Side-chain substitutions in a nanobody modelled against a Planctomycetia protein

The starting design is a nanobody that sits with all three CDRs and part of its framework against a carboxypeptidase regulatory-like domain-containing protein from Planctomycetia. The structures described here, and every change in binding, come from computation rather than experiment. Residues are numbered sequentially along each chain, not by an antibody scheme.

Target: MLRVPLVLCLLAAGCSGGPKLAEVEGVVKLNGKPLSGIQVEFWPEGSGPRSIGVTDEQGRFTLSSDDGKKKGAVVGKHKVVLKDVGVMGDKFLGRAGENVDMTKGQKPRIGGQYADPTKTPLTRDVTTGKCNIELDLKDP

Starting design: QVQLVESGGGLVQPRGSLRLSCAASGFTDNVILSSWYRQAPGKEREMVSTIRWFDSRTNYSDSVKGRFTISRDNAKNTVYLHMNSLKPEDTAVYYCNARYAFGSPWGQGTQVTVSS

Here is the predicted structure of the unmutated complex.
Amino acid sequence: MLRVPLVLCLLAAGCSGGPKLAEVEGVVKLNGKPLSGIQVEFWPEGSGPRSIGVTDEQGRFTLSSDDGKKKGAVVGKHKVVLKDVGVMGDKFLGRAGENVDMTKGQKPRIGGQYADPTKTPLTRDVTTGKCNIELDLKDP
Amino acid sequence: QVQLVESGGGLVQPRGSLRLSCAASGFTDNVILSSWYRQAPGKEREMVSTIRWFDSRTNYSDSVKGRFTISRDNAKNTVYLHMNSLKPEDTAVYYCNARYAFGSPWGQGTQVTVSS
């Protein structure tokens, strides 16, 4: 069971966590190294929409609600799902794009348990104010 | 939520060049992949080119490799298709598509006609 210590955000001046959402940014690392092309999903344990982001070349992500309408994530506890979109083939990218195979000759960089909301070991708290969340994975 | 608008199509002579643009507006965060597709009369829509936003890796169909180049401009939320050495077979309506975590909007298309 992978455990990643959480350092909760301290408030930036002027941040407001409105009644339901707070801004979230963070970084995904594998064994201390930034990991690009990871889709990060925050699944609230309470009510509210999921929030999703994708890591950039520096491993950094920001979250938006999965309906594409609002920045941030619902305040509260979330299960965190990670999907390696950097190794997914054409079929992940849509039917009409079937002849692009970006995963040929590559294995997923992170364990499959992270991609399953019922198996992921990752949870994080989203608090009011701006959150900066680190996800440092230790598996292969 | 995200709208895509293509522009830059038109009538061009064989061996000519065009640059197509696909401008995104609305909530444009977290784009994963942008693509150009085309559809000639009486044919199925086919993929032309893709670009992965997080690492800029590109891909092209065999019919356009070496002649077309996809690129992006993050500041303008715009993806381009630079088309060189155009052939009558490239005549089609060109569509852009973008993959977001929350959906995959399409543009309305822009006509490219290469005279025979």

In CDR1, Phe27 lies against the target's Gly68, Lys70 and Lys71, Asp29 forms a salt bridge with Lys71, and Asn30 hydrogen-bonds to the backbone of Ile52 and Thr62. In CDR2, Arg52 reaches the target's Gly86 and Met102, while Phe54 covers Gly37, Val85 and Gly86. CDR3 sets Arg99 against the target's Leu93, Ala101 against Ile52 and Phe102 along the loop from Asp66 to Gly68. Each mutant is made from, and compared with, the best design so far, called the reference.

The first mutant combines L33S, R57K and F102Y, and predicted affinity is essentially unchanged. Ser33 gives up the contact that leucine makes with the target's Leu93. Lys57 lies against the target's Met102 and hydrogen-bonds to its backbone, where arginine only grazes Met102 and Gln106. Tyr102 keeps the target's Asp66 and Gly68 but not Asp67. These effects may cancel or may each be small, and the starting design remains the reference.

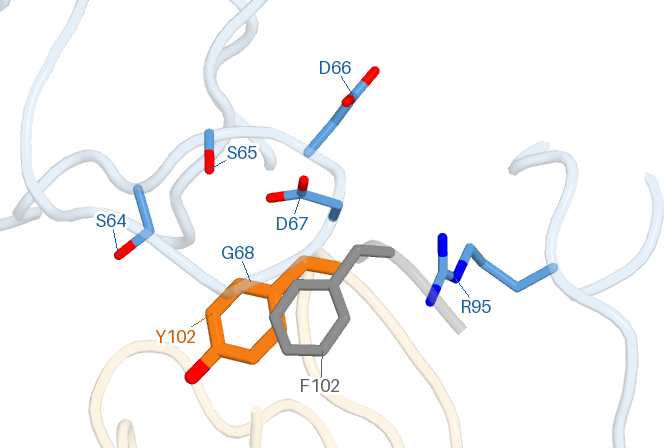
F102Y beside target residues Ser64 to Gly68 and Arg95, with the old side chain gray, the new one orange and the target's residues blue. These views use one predicted model apiece and draw its polar contacts as dashes; the text follows the consensus of the predictions, so the two can differ.

F54M, in CDR2, is expected to reduce affinity. Methionine still touches the target's Gly37 but loses Val85 and Gly86. Glycines leave the backbone exposed, and a flat ring probably covers such a surface better than a slender, flexible chain does.

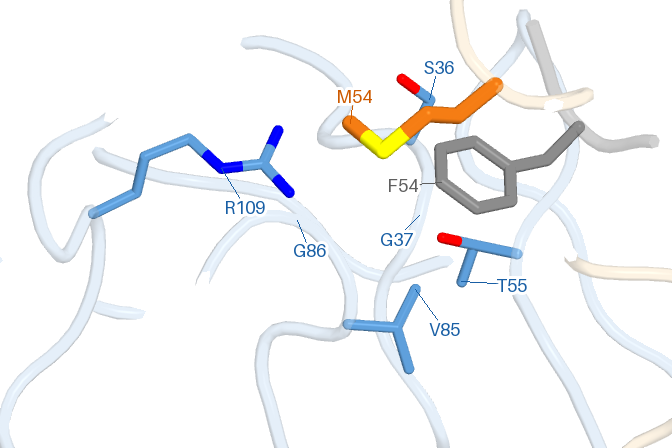
F54M with the target's Ser36, Gly37, Val85 and Gly86.

Together, F27Y, N30M and R99D give a large predicted loss. The mutant cannot be placed reliably on the target, so its contacts are unknown. Methionine lacks the amide with which Asn30 bonds to the target's backbone, Asp99 reverses a charge beside the target's Leu93, and Tyr27 adds a hydroxyl by the lysine loop. Any of these could contribute.

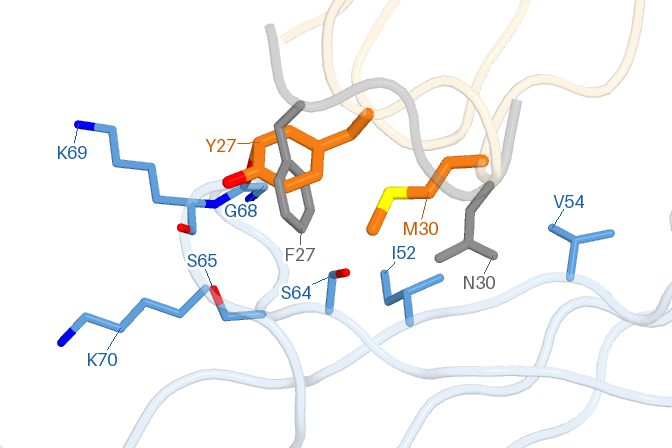
F27Y and N30M with the target's Ile52, Val54 and Gly68 to Lys70.

The combination of F27V, R52V and R99S is likewise expected to reduce affinity sharply. Again no dependable binding arrangement emerges. Side chains shrink in all three CDRs, and valine cannot reproduce the hydrogen bond from Arg52 to the backbone of the target's Gly86, but the blame cannot be apportioned.

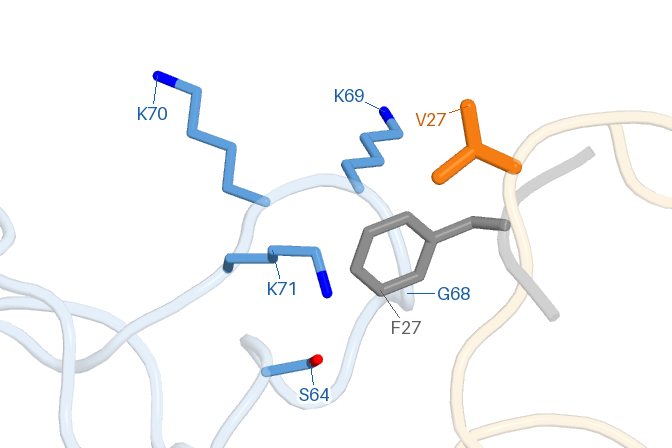
F27V, laid onto the earlier design's pose, with the target's Ser64 and Gly68 to Lys71.

With R99N alone, the prediction shows no appreciable change. Asparagine makes no persistent contact with the target, so the contact between Arg99 and the target's Leu93 appears dispensable. Losing this arginine is therefore unlikely to explain the two preceding results by itself, although aspartate and serine may behave differently. The reference is retained.

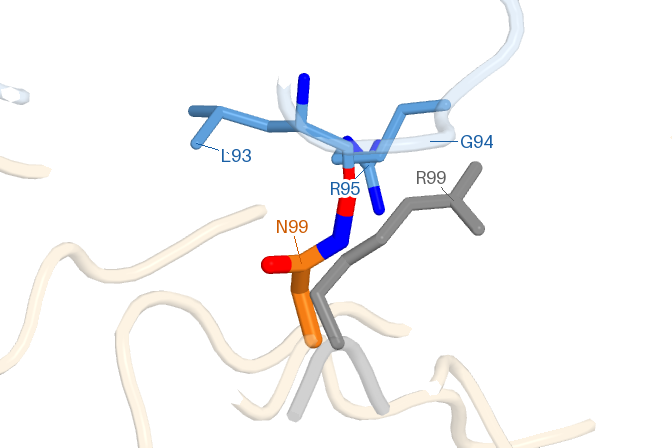
R99N with the target's Leu93, Gly94 and Arg95.

F27D also leaves predicted affinity about where it was. Aspartate only brushes the target's Gly68 and forms no salt bridge with the lysines that phenylalanine lies against. The nanobody shifts: its Ile32 trades the target's Val54 for Val85 and Met88, its Leu33 also reaches Met88, and its Asn30 loses Gly53 and the bond to Thr62. The new nonpolar contacts may offset those lost, and the substitution is not kept.

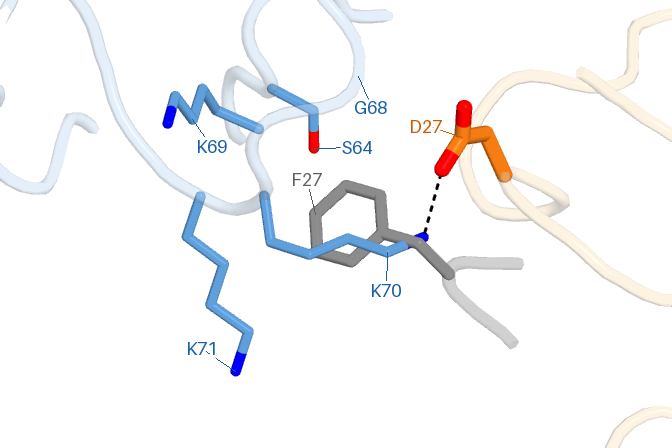
F27D with the target's Ser64 and Gly68 to Lys71.

For R52N, F54S and R99I together, the result is a large predicted loss, and the position of the nanobody becomes uncertain. Shortening Arg52 and removing the Phe54 ring plausibly strips CDR2 of its hold around the target's Gly86, though the three substitutions cannot be judged separately.

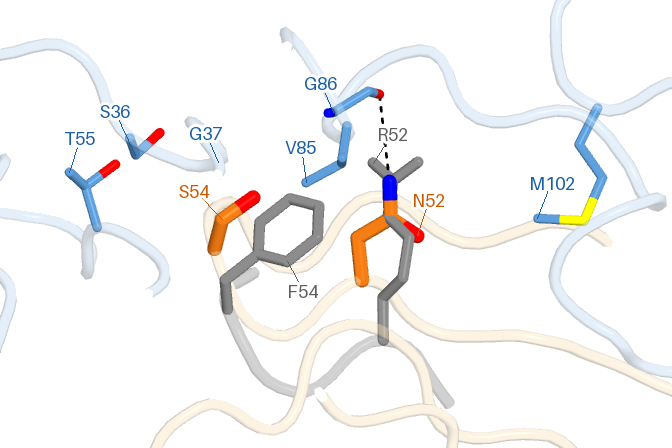
F54S and R52N with the target's Gly37, Val85, Gly86 and Met102.

F54I brings a predicted loss. Isoleucine touches the target's Ser36, Gly37 and Asp56 but, like methionine, leaves Val85 and Gly86. Hydrophobicity alone thus seems insufficient here, and the breadth of the ring may be what spans the two target segments.

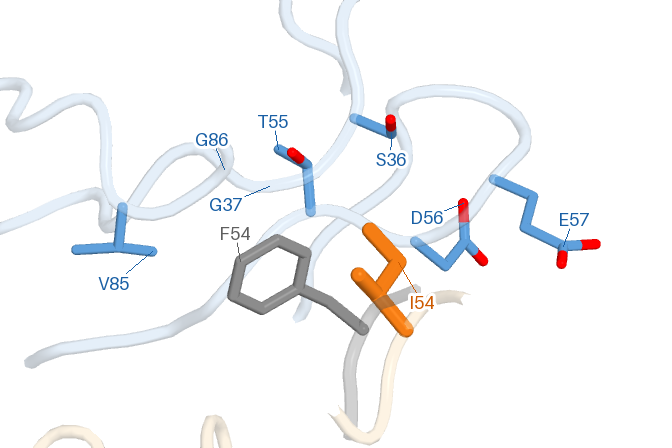
F54I with the target's Ser36, Gly37, Asp56, Val85 and Gly86.

A101P, in CDR3, is expected to enhance affinity. Alanine touches only the target's Ile52, whereas proline reaches both Ile52 and Val54. Its ring adds nonpolar surface against these exposed strand residues and may also stiffen the loop. This mutant becomes the reference.

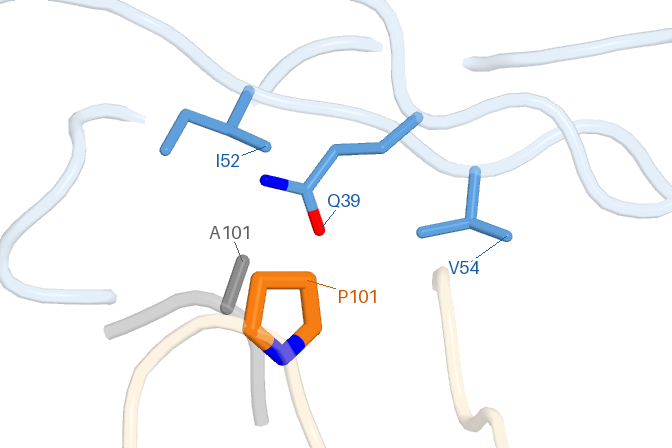
A101P with the target's Gln39, Ile52 and Val54.

The CDR2 substitution D55F is expected to reduce affinity. Aspartate has only marginal contact with the target's Glu57, while phenylalanine settles against Gly86 and the nanobody moves. Its Arg52 leaves the target's Met102 for the backbone of Met88 and a salt bridge with Asp90, and framework Tyr37 loses the target's Glu98. The new interactions apparently fail to repay those given up.

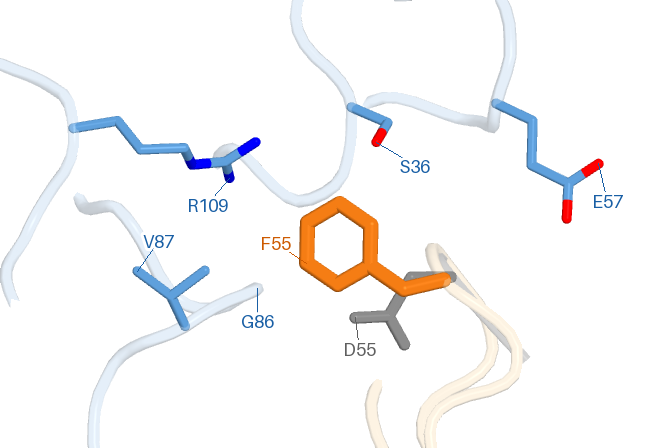
D55F with the target's Ser36, Glu57, Gly86 and Val87.

F27L yields a predicted gain. In the current reference, phenylalanine lies along the target's Gly68 to Lys71. Leucine keeps Lys69, Lys70 and Lys71 but not Gly68, and the binder's Arg52 loses a hydrogen bond to Gln106. Leucine may fit the aliphatic stems of the lysines more comfortably, but the contacts themselves do not explain the improvement. F27L joins A101P in the reference.

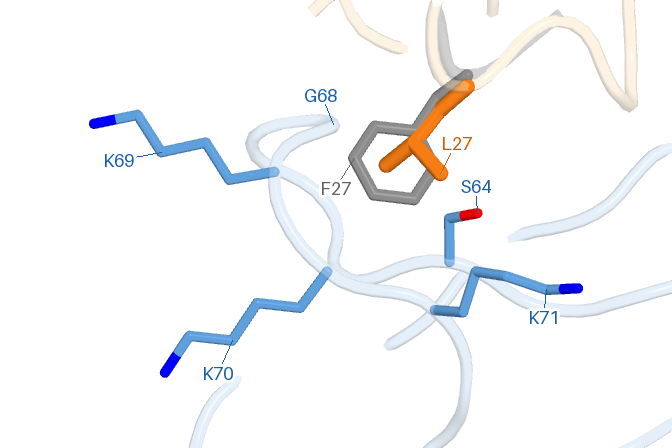
F27L with the target's Ser64 and Gly68 to Lys71.

L33I makes no real difference to predicted affinity. By this stage Leu33 only skims the target's Leu93 and Met102, and isoleucine only skims Leu93. Exchanging isomers at so peripheral a position probably alters little, and leucine stays.

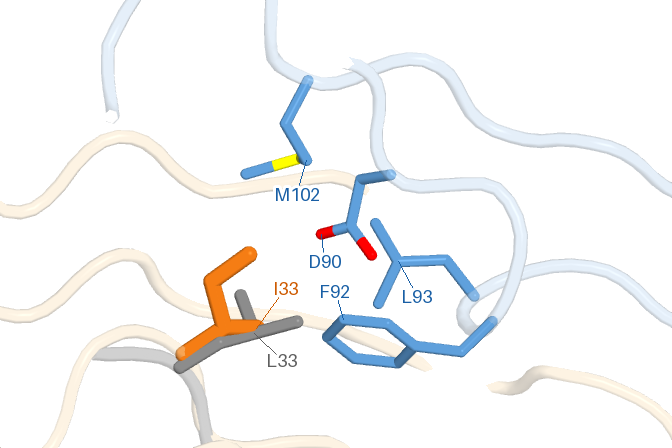
L33I with the target's Phe92, Leu93 and Met102.

A large predicted loss follows from D29G, L33A and D55N together. Gly29 cannot make the hydrogen bond that Asp29 now forms with the target's Thr62. Ala33 rests against the target's Leu93, and Asn55 stays, like aspartate, at the fringe of Glu57. Elsewhere, the binder's Phe54 trades Val85 for Gly86, Ser56 loses its hydrogen bond to Glu57, and Arg52 gains one to the Met88 backbone. The missing aspartate and a looser CDR1 are plausible causes, but D29G is not tested alone.

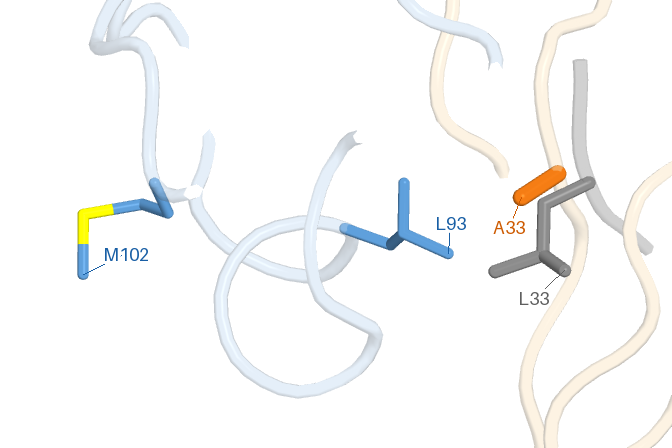
L33A with the target's Leu93 and Met102.

W53F, S56R and F102Y in combination are expected to enhance affinity. Phe53, like tryptophan, hardly meets the target's Glu57. Arg56 replaces serine's hydrogen bond to that glutamate with a salt bridge and lies against it, while Tyr102 keeps the target's Gly68 and exchanges Asp67 for Ser64. The binder's Leu27 also gains Gly68 and Thr50 gains Met102, although Asn30 loses contact with Val54. The charge pair is an attractive explanation, but its share is not isolated. All three substitutions enter the reference.

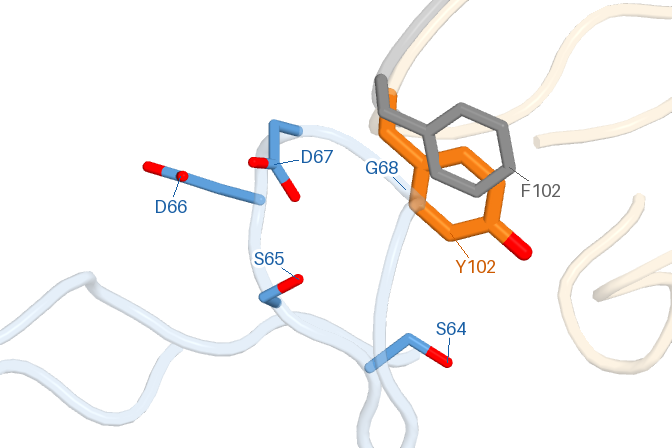
F102Y with target residues Ser64 to Gly68.

R57T results in a predicted loss. In this reference, Arg57 lies against the target's Met102 and hydrogen-bonds to its backbone, whereas threonine makes no lasting contact. The binder's Thr50 also loses Met102, and framework Arg72 loses a salt bridge with Glu57. New contacts from Arg52 to the Gly86 backbone and from Phe53 to Asp56 seem not to compensate. Since lysine makes the Met102 contacts in the first mutant, the position appears to need a long hydrogen-bond donor.

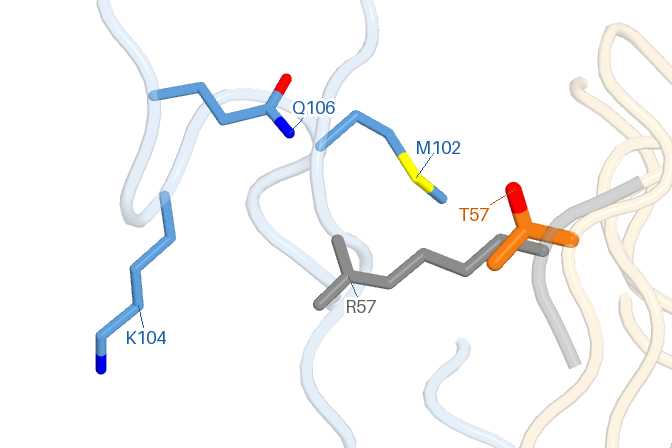
R57T with the target's Met102, Lys104 and Gln106.

At the neighbouring position, T58I is predicted to be roughly neutral. Threonine is only just within reach of the target's Met102, and isoleucine makes no sustained contact. The binder's Thr50 loses Met102 while Arg99 gains a hydrogen bond to the backbone of Phe92. Position 58 seems to contribute little directly, and the reference stands.

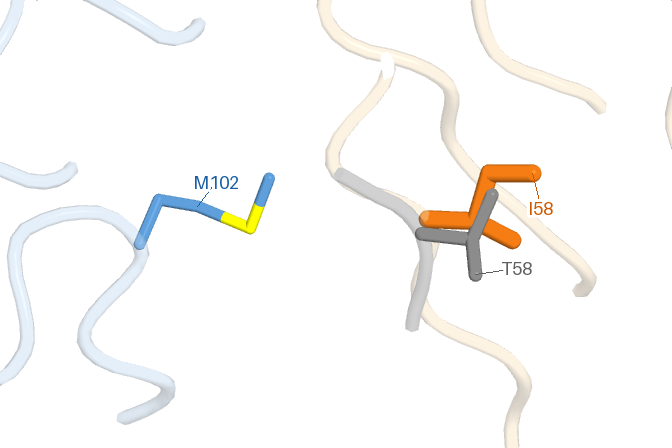
T58I with the target's Met102.

F54R is expected to reduce affinity greatly. Arginine preserves the backbone hydrogen bond to the target's Ser36 and the contacts with Ser36 and Gly37, and it adds a hydrogen bond to Gln106. However, it loses Val85 and brings a positive charge close to the target's Arg109. The binder's Arg56 also ceases to lie against Glu57, while Asn30 regains Val54. Methionine and isoleucine lose Val85 too, so charge repulsion may be what makes this predicted loss larger.

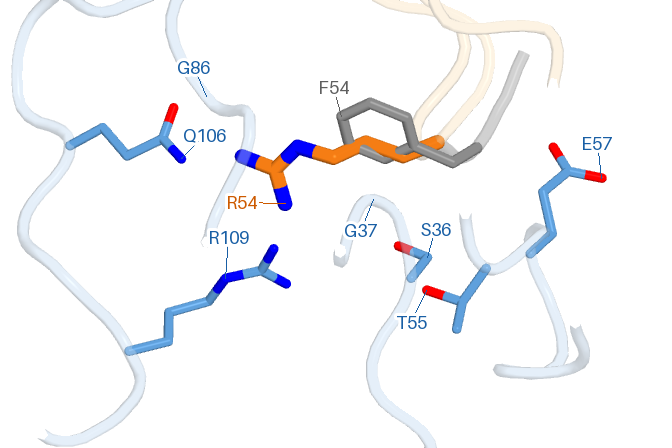
F54R with the target's Ser36, Gly37, Gln106 and Arg109.

The best design overall therefore carries F27L, W53F, S56R, A101P and F102Y. Its interface is modelled with confidence, and it represents a large predicted gain over the starting design.

Final design: QVQLVESGGGLVQPRGSLRLSCAASGLTDNVILSSWYRQAPGKEREMVSTIRFFDRRTNYSDSVKGRFTISRDNAKNTVYLHMNSLKPEDTAVYYCNARYPYGSPWGQGTQVTVSS

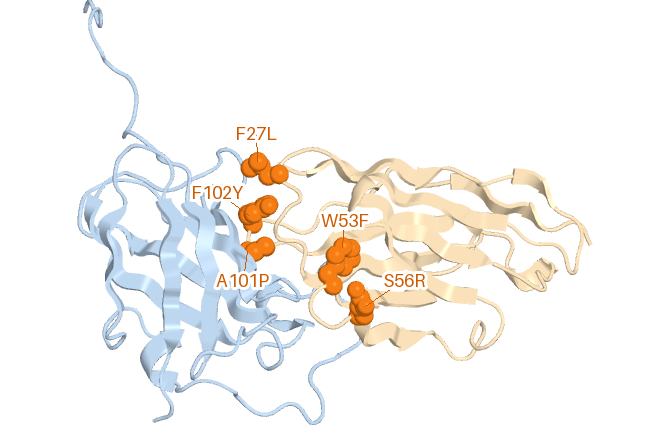
The whole final complex, with the target pale blue, the binder pale orange and the side chains that differ from the start as orange spheres.

The predictions favor a binder that covers the target's small nonpolar patches with well-fitted side chains and reaches its exposed backbone with long polar ones. Binder position 54 does best with phenylalanine across the target's Ser36, Gly37 and Val85. Position 101 benefits from proline against Ile52 and Val54, and position 27 from leucine along the lysine loop. Position 57 appears to need arginine, or perhaps lysine, to reach Met102, which Arg52 also engages. Arg56 and Arg72 paired with the target's Glu57, Asp29 by Thr62 and Lys71, Asn30 against the strand backbone and Tyr102 by Ser64 and Gly68 all belong to the favored interface, though none is tested singly. Positions 33, 58 and 99 tolerate the single substitutions tried. The predictions argue against replacing the ring at 54, especially with a positive charge near the target's Arg109, and against a short side chain at 57 or a bulky aromatic at 55. They also advise caution with combinations that remove Asp29, Asn30 or Arg52.